An antibody Fv against an RNA-binding protein from Methanomicrobiales

A tryptophan is the most distinctive residue of this site on an RNA-binding protein from Methanomicrobiales. It sits on a strand, flanked by lysine-bearing loops and a helix with both acidic and greasy side chains. Nothing here comes from a binding experiment; every structure and effect is predicted.

The target sequence: MEKKKKMSDTAYHELKPTIWIGKHGVTDTIIDEIRLQVKTRDAIKIKWLSSIEINPQSIVKDSGTTLLQIRGRTMVIKKKENK

The starting Fv: VH: QVQLQESGPGLVAPSQSLSITCTVSGFSLTRSSVNWVRQPPGKGLEWLGMIYSDGDTDYNSALKSRLSISKDNSKSQVFLKMNSLHTDDTARYYCARQRFRSFDYWGQGTTVTVSS VL: DIVLTQSPASLSASVGETVTITCRASGNLDGVIAWYQQKQGKSPQLLVYYADRLADGVPSRFSGSGSGTQYSLKINSLQPDDFGSYYCQHAFDTSTFGGGTKLEIK

Backbone model:
Amino acid sequence: MEKKKKMSDTAYHELKPTIWIGKHGVTDTIIDEIRLQVKTRDAIKIKWLSSIEINPQSIVKDSGTTLLQIRGRTMVIKKKENK
Amino acid sequence: QVQLQESGPGLVAPSQSLSITCTVSGFSLTRSSVNWVRQPPGKGLEWLGMIYSDGDTDYNSALKSRLSISKDNSKSQVFLKMNSLHTDDTARYYCARQRFRSFDYWGQGTTVTVSS
Amino acid sequence: DIVLTQSPASLSASVGETVTITCRASGNLDGVIAWYQQKQGKSPQLLVYYADRLADGVPSRFSGSGSGTQYSLKINSLQPDDFGSYYCQHAFDTSTFGGGTKLEIK
Repeated sequence: MEKKKKMSDTAYHELKPTIWIGKHGVTDTIIDEIRLQVKTRDAIKIKWLSSIEINPQSIVKDSGTTLLQIRGRTMVIKKKENK
Repeated sequence: QVQLQESGPGLVAPSQSLSITCTVSGFSLTRSSVNWVRQPPGKGLEWLGMIYSDGDTDYNSALKSRLSISKDNSKSQVFLKMNSLHTDDTARYYCARQRFRSFDYWGQGTTVTVSS
Repeated sequence: DIVLTQSPASLSASVGETVTITCRASGNLDGVIAWYQQKQGKSPQLLVYYADRLADGVPSRFSGSGSGTQYSLKINSLQPDDFGSYYCQHAFDTSTFGGGTKLEIK
């Protein structure tokens, strides 16, 4: 097992979701909540209902974040860094 | 600074309709959801419904047939209408902003008494 | 529809005591639960969201915990200002409140 590669599944598994996407899908409200949380947190986990479809790439594009992991109905993201 | 303020009729007769206006400032209705909650005297909180940033709505299923929530984004106002009032609709009515699946800012509430 | 059952319905306690209020859900909330304090004659105020996150300005003697269908609000070292009513809430596409807990000074 390699240390300091991408954060492990175990580390992301222990993150609790703090953004939930409901039946209305990815709204501007959801995008704003993501932007607020990544200002103060290294990584956040998003979870969505099994009954909806979402596009993780659209979420990170619209929120200005970087995708770290997708697993089941969750994704982990962080703030996109400027160079 | 986020603020919400309810304005309603005070006293309404049974069988008539209730209209309450929530005026907001410090945030945009195009990017936030607003919820309506009531509290009868000496009792707990009851969720009535909400309006999403896109204008879609959800309602308390027990009250849905009598409720209508709408808004005017340009005036920063959210409207609650309740038809066919009963005396047990007497309560303090609140509007609240939703963020992170919780209501982080509440208005001071407005009391509505339904009485003959 | 989710039903939230708060217990106890009322509670008497002294300043300096620690109290715990519980909220049991009819189905899994996945940590989507908030806690509110309401003082007599005032609007509710958010204390905790997403089960264990303190809202801005809330003293650290308040804490939330739980998972699944069982959640708690703990108030350490009660202060005179803490007396009032407390509500749990599950807000998702629709919302529901617990029946409330009235905390009175002994």

Numbering is sequential along each chain. Antibody residues carry HC or LC, for heavy or light chain, and the rest belong to the target. At the start, LC side chains surround the tryptophan, W20, while HC CDR-H1 and CDR-H3 meet the helix and CDR-H2 reaches H24. Each design is made from, and compared with, the best so far, the parent sequence.

The first design combines D to G at HC position 58, F to L at HC position 100 and R to S at LC position 53. The predicted outcome for target engagement is a large loss. In the parent, HC D58 forms a salt bridge with K23, HC F100 rests against E33, L36 and Q37, and LC R53 lies beside R41. The mutant cannot be placed reliably, and the blame cannot be divided among the mutations.

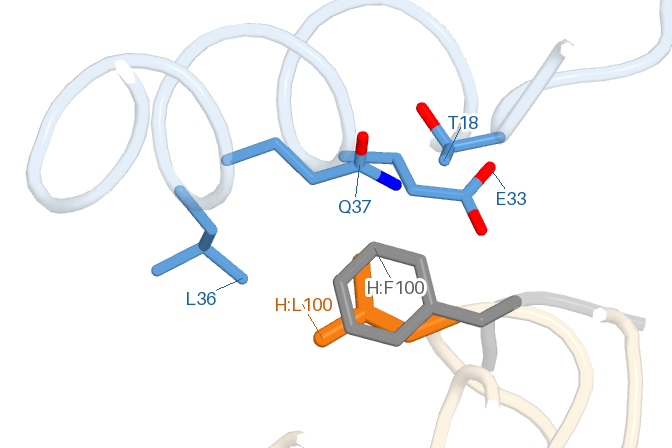
F to L at HC position 100 near E33, L36 and Q37, with the old side chain gray, the new one orange and target residues blue. Each close-up shows one of several predicted models, with close polar atoms joined by dashes; the text goes by what most predictions agree on, which may be fewer bonds.

The next design makes S to G at HC position 53, F to Y at LC position 92 and D to E at LC position 93. For modelled binding, the set is strongly detrimental. HC S53 normally hydrogen bonds to T29, LC F92 covers W20, G22 and L49, and LC D93 bonds to the K23 backbone. Both LC mutations add size beside G22, which could crowd that loop, but no dependable complex emerges to confirm it.

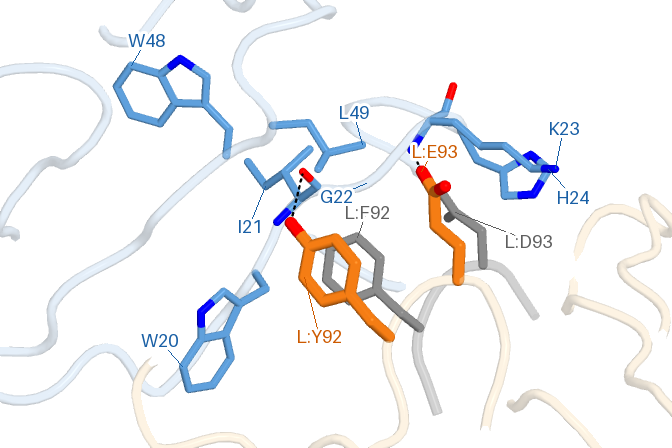
F to Y at LC position 92 and D to E at LC position 93, with W20, G22, K23 and L49.

Should we make F to H at HC position 100, D to I at LC position 30 and R to W at LC position 53, recognition is expected to deteriorate sharply. Isoleucine cannot keep the LC D30 salt bridge to K47, histidine brings polarity toward L36, and tryptophan adds bulk by R41. Any of these could matter, and the mutant's position is uncertain.

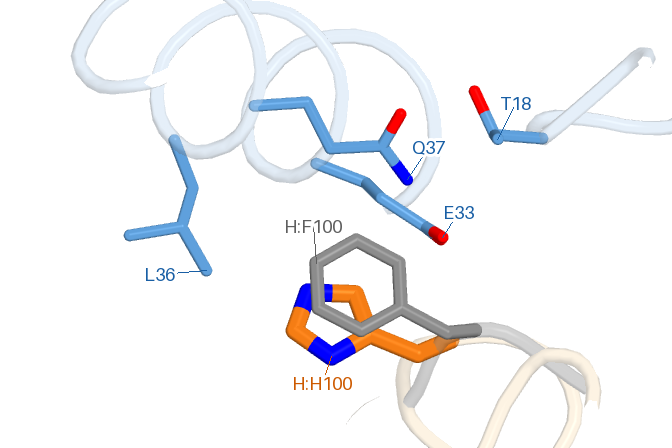
F to H at HC position 100, with T18, E33, L36 and Q37.

Relative to the parent sequence, Y to W at LC position 50 seems, in the model, to strongly disfavor complex formation. The tyrosine lies against T18 and W20 and hydrogen bonds to the T18 backbone. With tryptophan no convincing arrangement is found, perhaps because the larger ring lacks room against the strand.

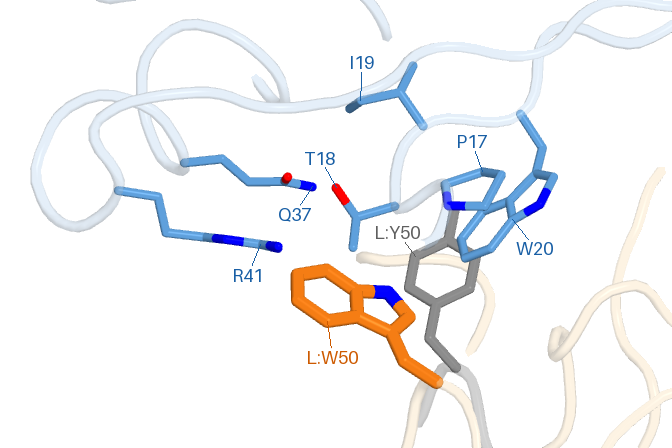
Y to W at LC position 50, with T18, I19, W20 and Q37.

The predicted binding call for S to P at HC position 53 is a large loss. Proline cannot make the serine's hydrogen bond to T29, and it also restricts the backbone and removes an amide hydrogen. Distortion of CDR-H2, whose HC Y52 and HC D56 hold H24, is a plausible cause, though the modelled complex is too uncertain to show it.

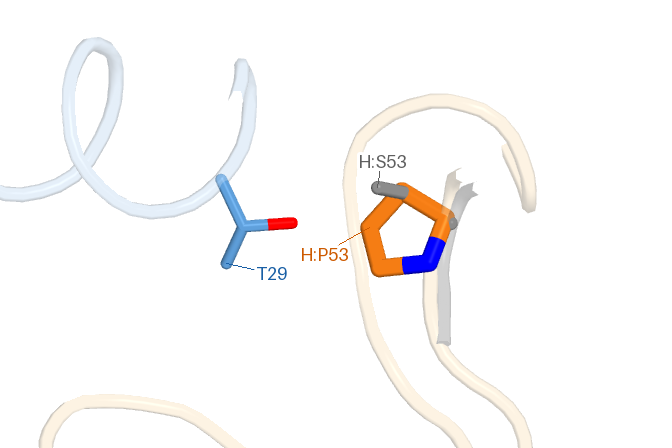
S to P at HC position 53 near T29, with the variant laid onto the earlier design's pose.

Adding F to D at HC position 100, R to Q at HC position 101 and D to N at LC position 52 should, by prediction, make binding much weaker. A carboxylate replaces the ring beside acidic E33, the arginine that bonds to the W20 backbone goes, and so does the charge paired with K16. Each looks unhelpful, but none is isolated, and the docking is unreliable. The starting Fv remains the parent.

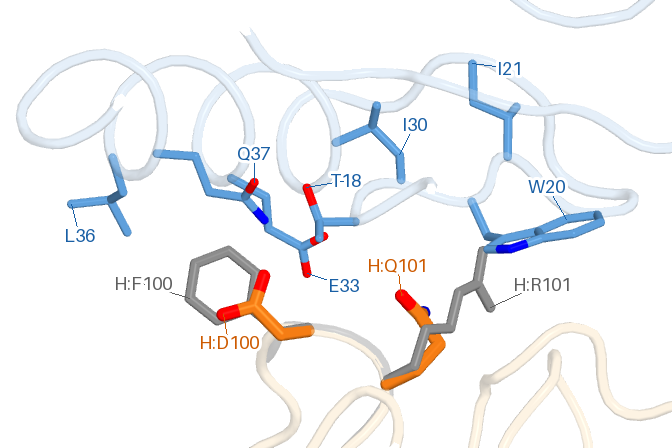
F to D at HC position 100 and R to Q at HC position 101 near W20, E33, L36 and Q37, with the variant laid onto the earlier design's pose.

The computed outcome of R to L at HC position 99 is an improvement. The arginine leans on L36 without making a salt bridge, whereas leucine meets both L36 and E33. A compact nonpolar side chain probably suits this helical face better than a long charged one with no partner. This design becomes the parent sequence.

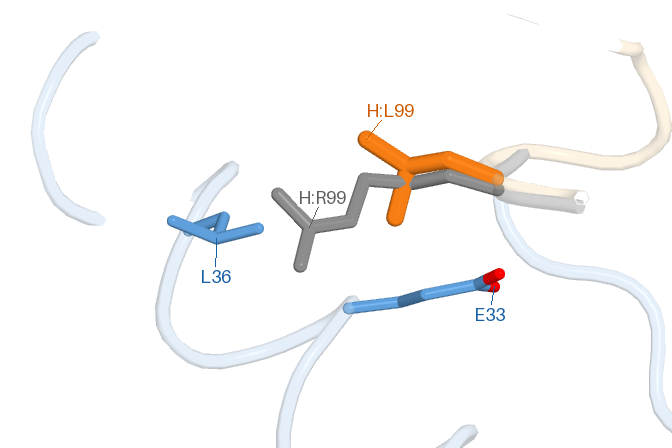
R to L at HC position 99, with E33 and L36.

For predicted binding, S to G at HC position 32 together with F to W at HC position 100 and Y to P at LC position 50 is severely detrimental. HC S32 only grazes T29, but the other mutations enlarge the ring against the helix and put a rigid proline opposite T18. No trustworthy complex results, so the cause stays open.

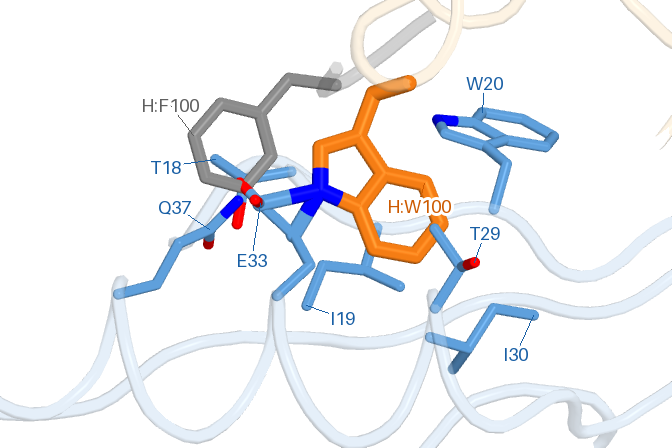
F to W at HC position 100, with I19, W20, E33 and Q37.

Should R to T at LC position 53 be made alone, modelled recognition deteriorates. One might expect relief from removing a positive charge near R41. But the arginine also lies against T18 and R41, and the short threonine hardly reaches R41. In this parent, the lost packing apparently outweighs any repulsion.

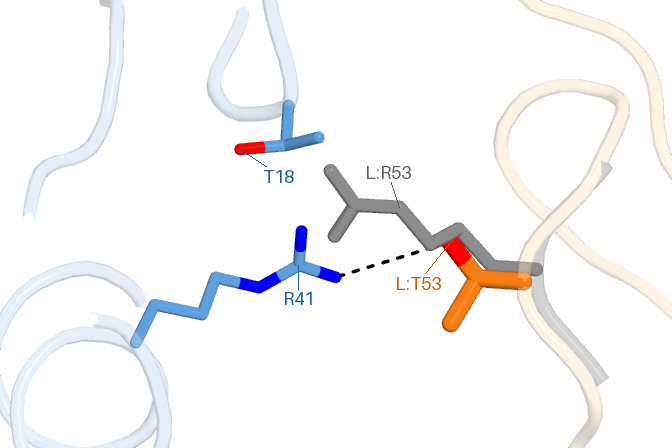
R to T at LC position 53, with T18 and R41.

Relative to the parent, R to I at HC position 31 is predicted to disfavor the complex. The arginine forms salt bridges with D28 and D32, despite the nearby positive charge of R35. Isoleucine keeps the backbone hydrogen bond to T29 and touches D32, but the salt bridges vanish, as does the bond from HC S53 to T29. This acidic end of the helix seems to prefer a cation.

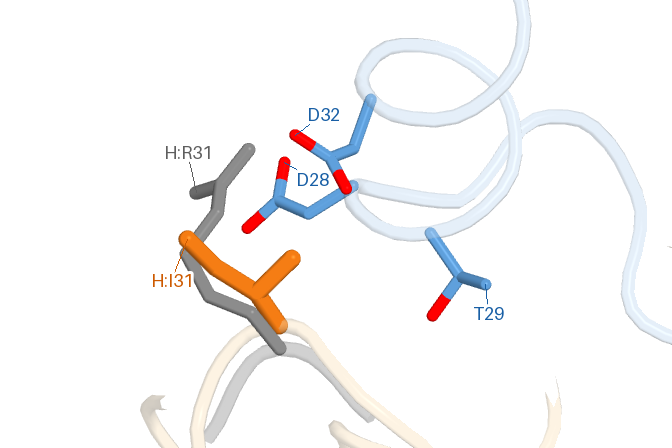
R to I at HC position 31, with D28, T29 and D32.

The computed call for V to L at LC position 32 is a loss. Both side chains sit against W20, so the contacts do not explain the difference. The shorter valine may simply fit the indole better.

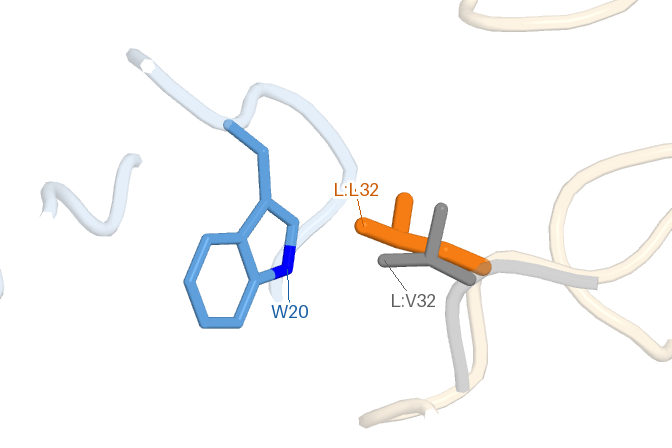
V to L at LC position 32, with W20.

Adding L to R at HC position 99, F to Y at HC position 100 and R to F at LC position 53 is expected to make binding far weaker. This reverses the helpful leucine mutation, adds a hydroxyl to the ring on the helix, and puts an aromatic beside R41. The mutant has no credible placement. Since the starting Fv docks with HC R99, the reversal alone is unlikely to explain that.

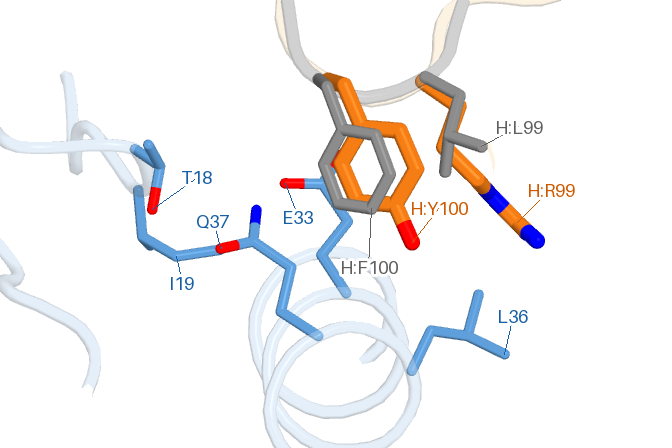
F to Y at HC position 100 and L to R at HC position 99, with E33, L36 and Q37.

The predicted outcome of L to F at HC position 99 is a large loss. Leucine fits against E33 and L36, while phenylalanine leaves the complex poorly defined. Hydrophobicity is evidently not enough. Leucine and the flexible arginine can both be accommodated, so the broad, rigid ring is the likely problem.

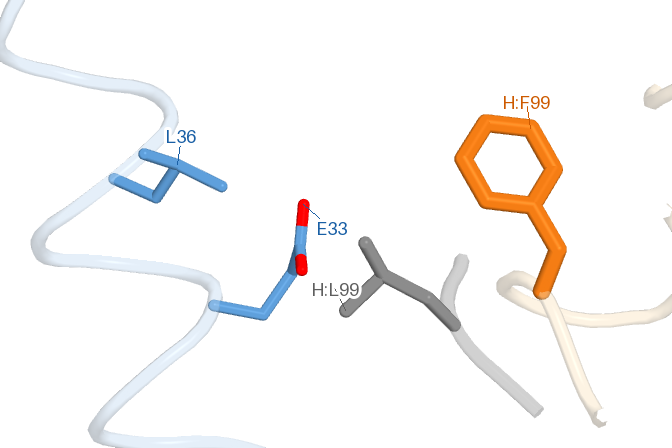
L to F at HC position 99, with E33 and L36.

For modelled binding, Y to S at LC position 50 is beneficial. Serine gives up the tyrosine's hydrogen bond to the T18 backbone and only brushes that residue, so the contacts alone do not account for the gain. Given the result with tryptophan, I suspect the spot is crowded and a small side chain lets the LC settle against the strand. The serine joins HC L99 in the parent sequence.

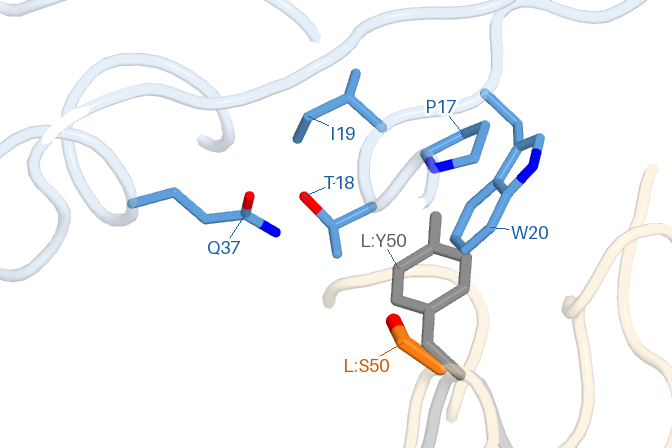
Y to S at LC position 50, with T18, I19 and W20.

Should G to F at LC position 31 be made, recognition is predicted to continue essentially unaltered. Glycine has no lasting contact with the target, and the new ring reaches K16 and P17. Elsewhere LC D93 gains contact with G22 while HC L99 loses L36, so the changes may cancel. The parent keeps its glycine.

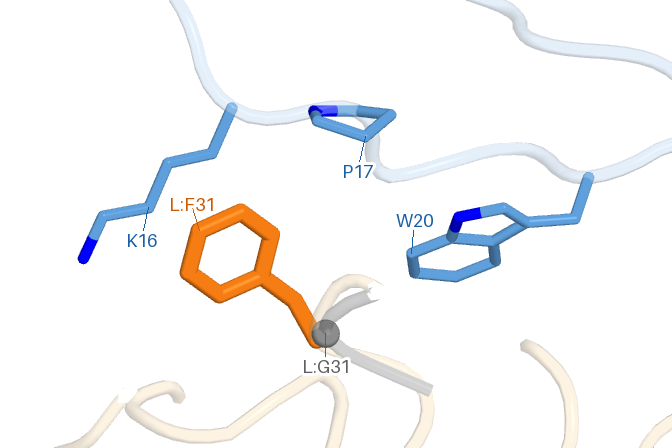
G to F at LC position 31, with K16, P17 and W20.

Relative to the parent, S to E at HC position 33, R to T at LC position 53 and F to L at LC position 92 together seem to favor the modelled complex. Where the serine made no consistent contact, HC E33 lies against T29 and hydrogen bonds to it, while HC S53 lets go of that residue. LC T53 again scarcely reaches R41, giving up both packing and the like-charge pairing. LC L92 keeps G22 but releases W20 and L49, and LC D93 closes onto G22. The new bond to T29 is an attractive explanation, especially as the threonine was unfavorable alone in an earlier parent, but no design isolates it. All three mutations are carried forward.

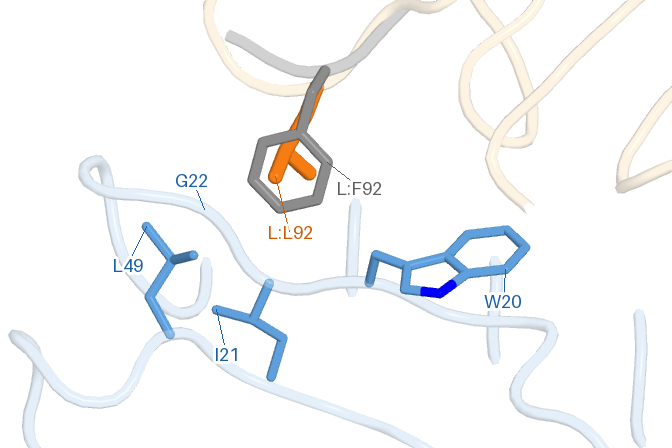
F to L at LC position 92, with W20, G22 and L49.

The predicted call for F to V at HC position 100 is a large loss. In this parent the ring spans I19, E33, L36 and Q37, and the residue's backbone hydrogen bonds to E33. Valine retains only its packing against E33, and HC L99 also slips off L36; a new contact between LC L92 and L49 does not compensate. Valine appears too short to bridge strand and helix, and the parent stands.

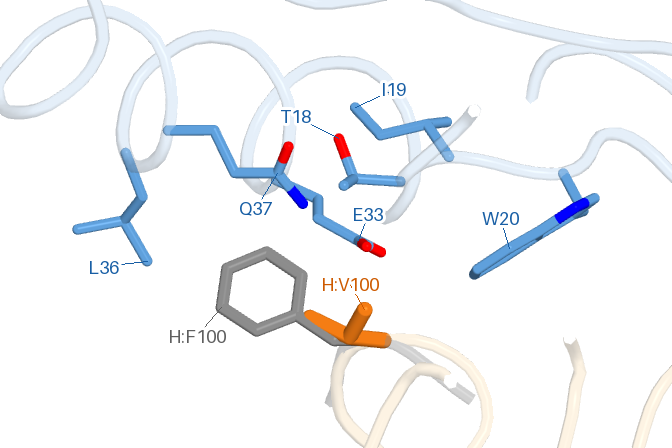
F to V at HC position 100, with I19, E33, L36 and Q37.

The best design overall therefore carries HC E33, HC L99, LC S50, LC T53 and LC L92. Its interface is modelled with confidence, and it is predicted to bind far better than the starting Fv.

Its sequence: VH: QVQLQESGPGLVAPSQSLSITCTVSGFSLTRSEVNWVRQPPGKGLEWLGMIYSDGDTDYNSALKSRLSISKDNSKSQVFLKMNSLHTDDTARYYCARQLFRSFDYWGQGTTVTVSS VL: DIVLTQSPASLSASVGETVTITCRASGNLDGVIAWYQQKQGKSPQLLVYSADTLADGVPSRFSGSGSGTQYSLKINSLQPDDFGSYYCQHALDTSTFGGGTKLEIK

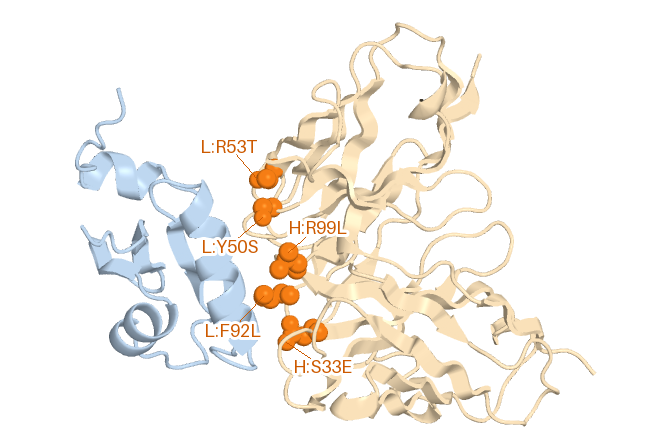
The whole final complex, with the target pale blue, the binder pale orange and side chains that differ from the start as orange spheres.

What the predictions favor against this target is a closely fitted nonpolar center with polar partners around it. The surface formed by I19, E33, L36 and Q37 suits phenylalanine at HC position 100. Every design replacing it fares much worse, although only valine is tested alone. Next door, L36 favors leucine at HC position 99 over arginine or an aromatic ring. W20 favors modest side chains, valine at LC position 32 and serine at LC position 50, while HC R101 and LC D30 hydrogen bond to it.

Around the edge, the predictions favor arginine at HC position 31 for D28 and D32. The best design also offers HC E33 to T29, HC Y52 and HC D56 to H24, and aspartates at HC position 58 and LC positions 30 and 52 to K23, K47 and K16 respectively, though none of these is tested singly. The things to avoid are extra bulk near W20 or at HC position 99, proline at HC position 53, and shortening LC R53 on its own. Extra contact is no guarantee of a predicted gain, as the phenylalanine at LC position 31 shows.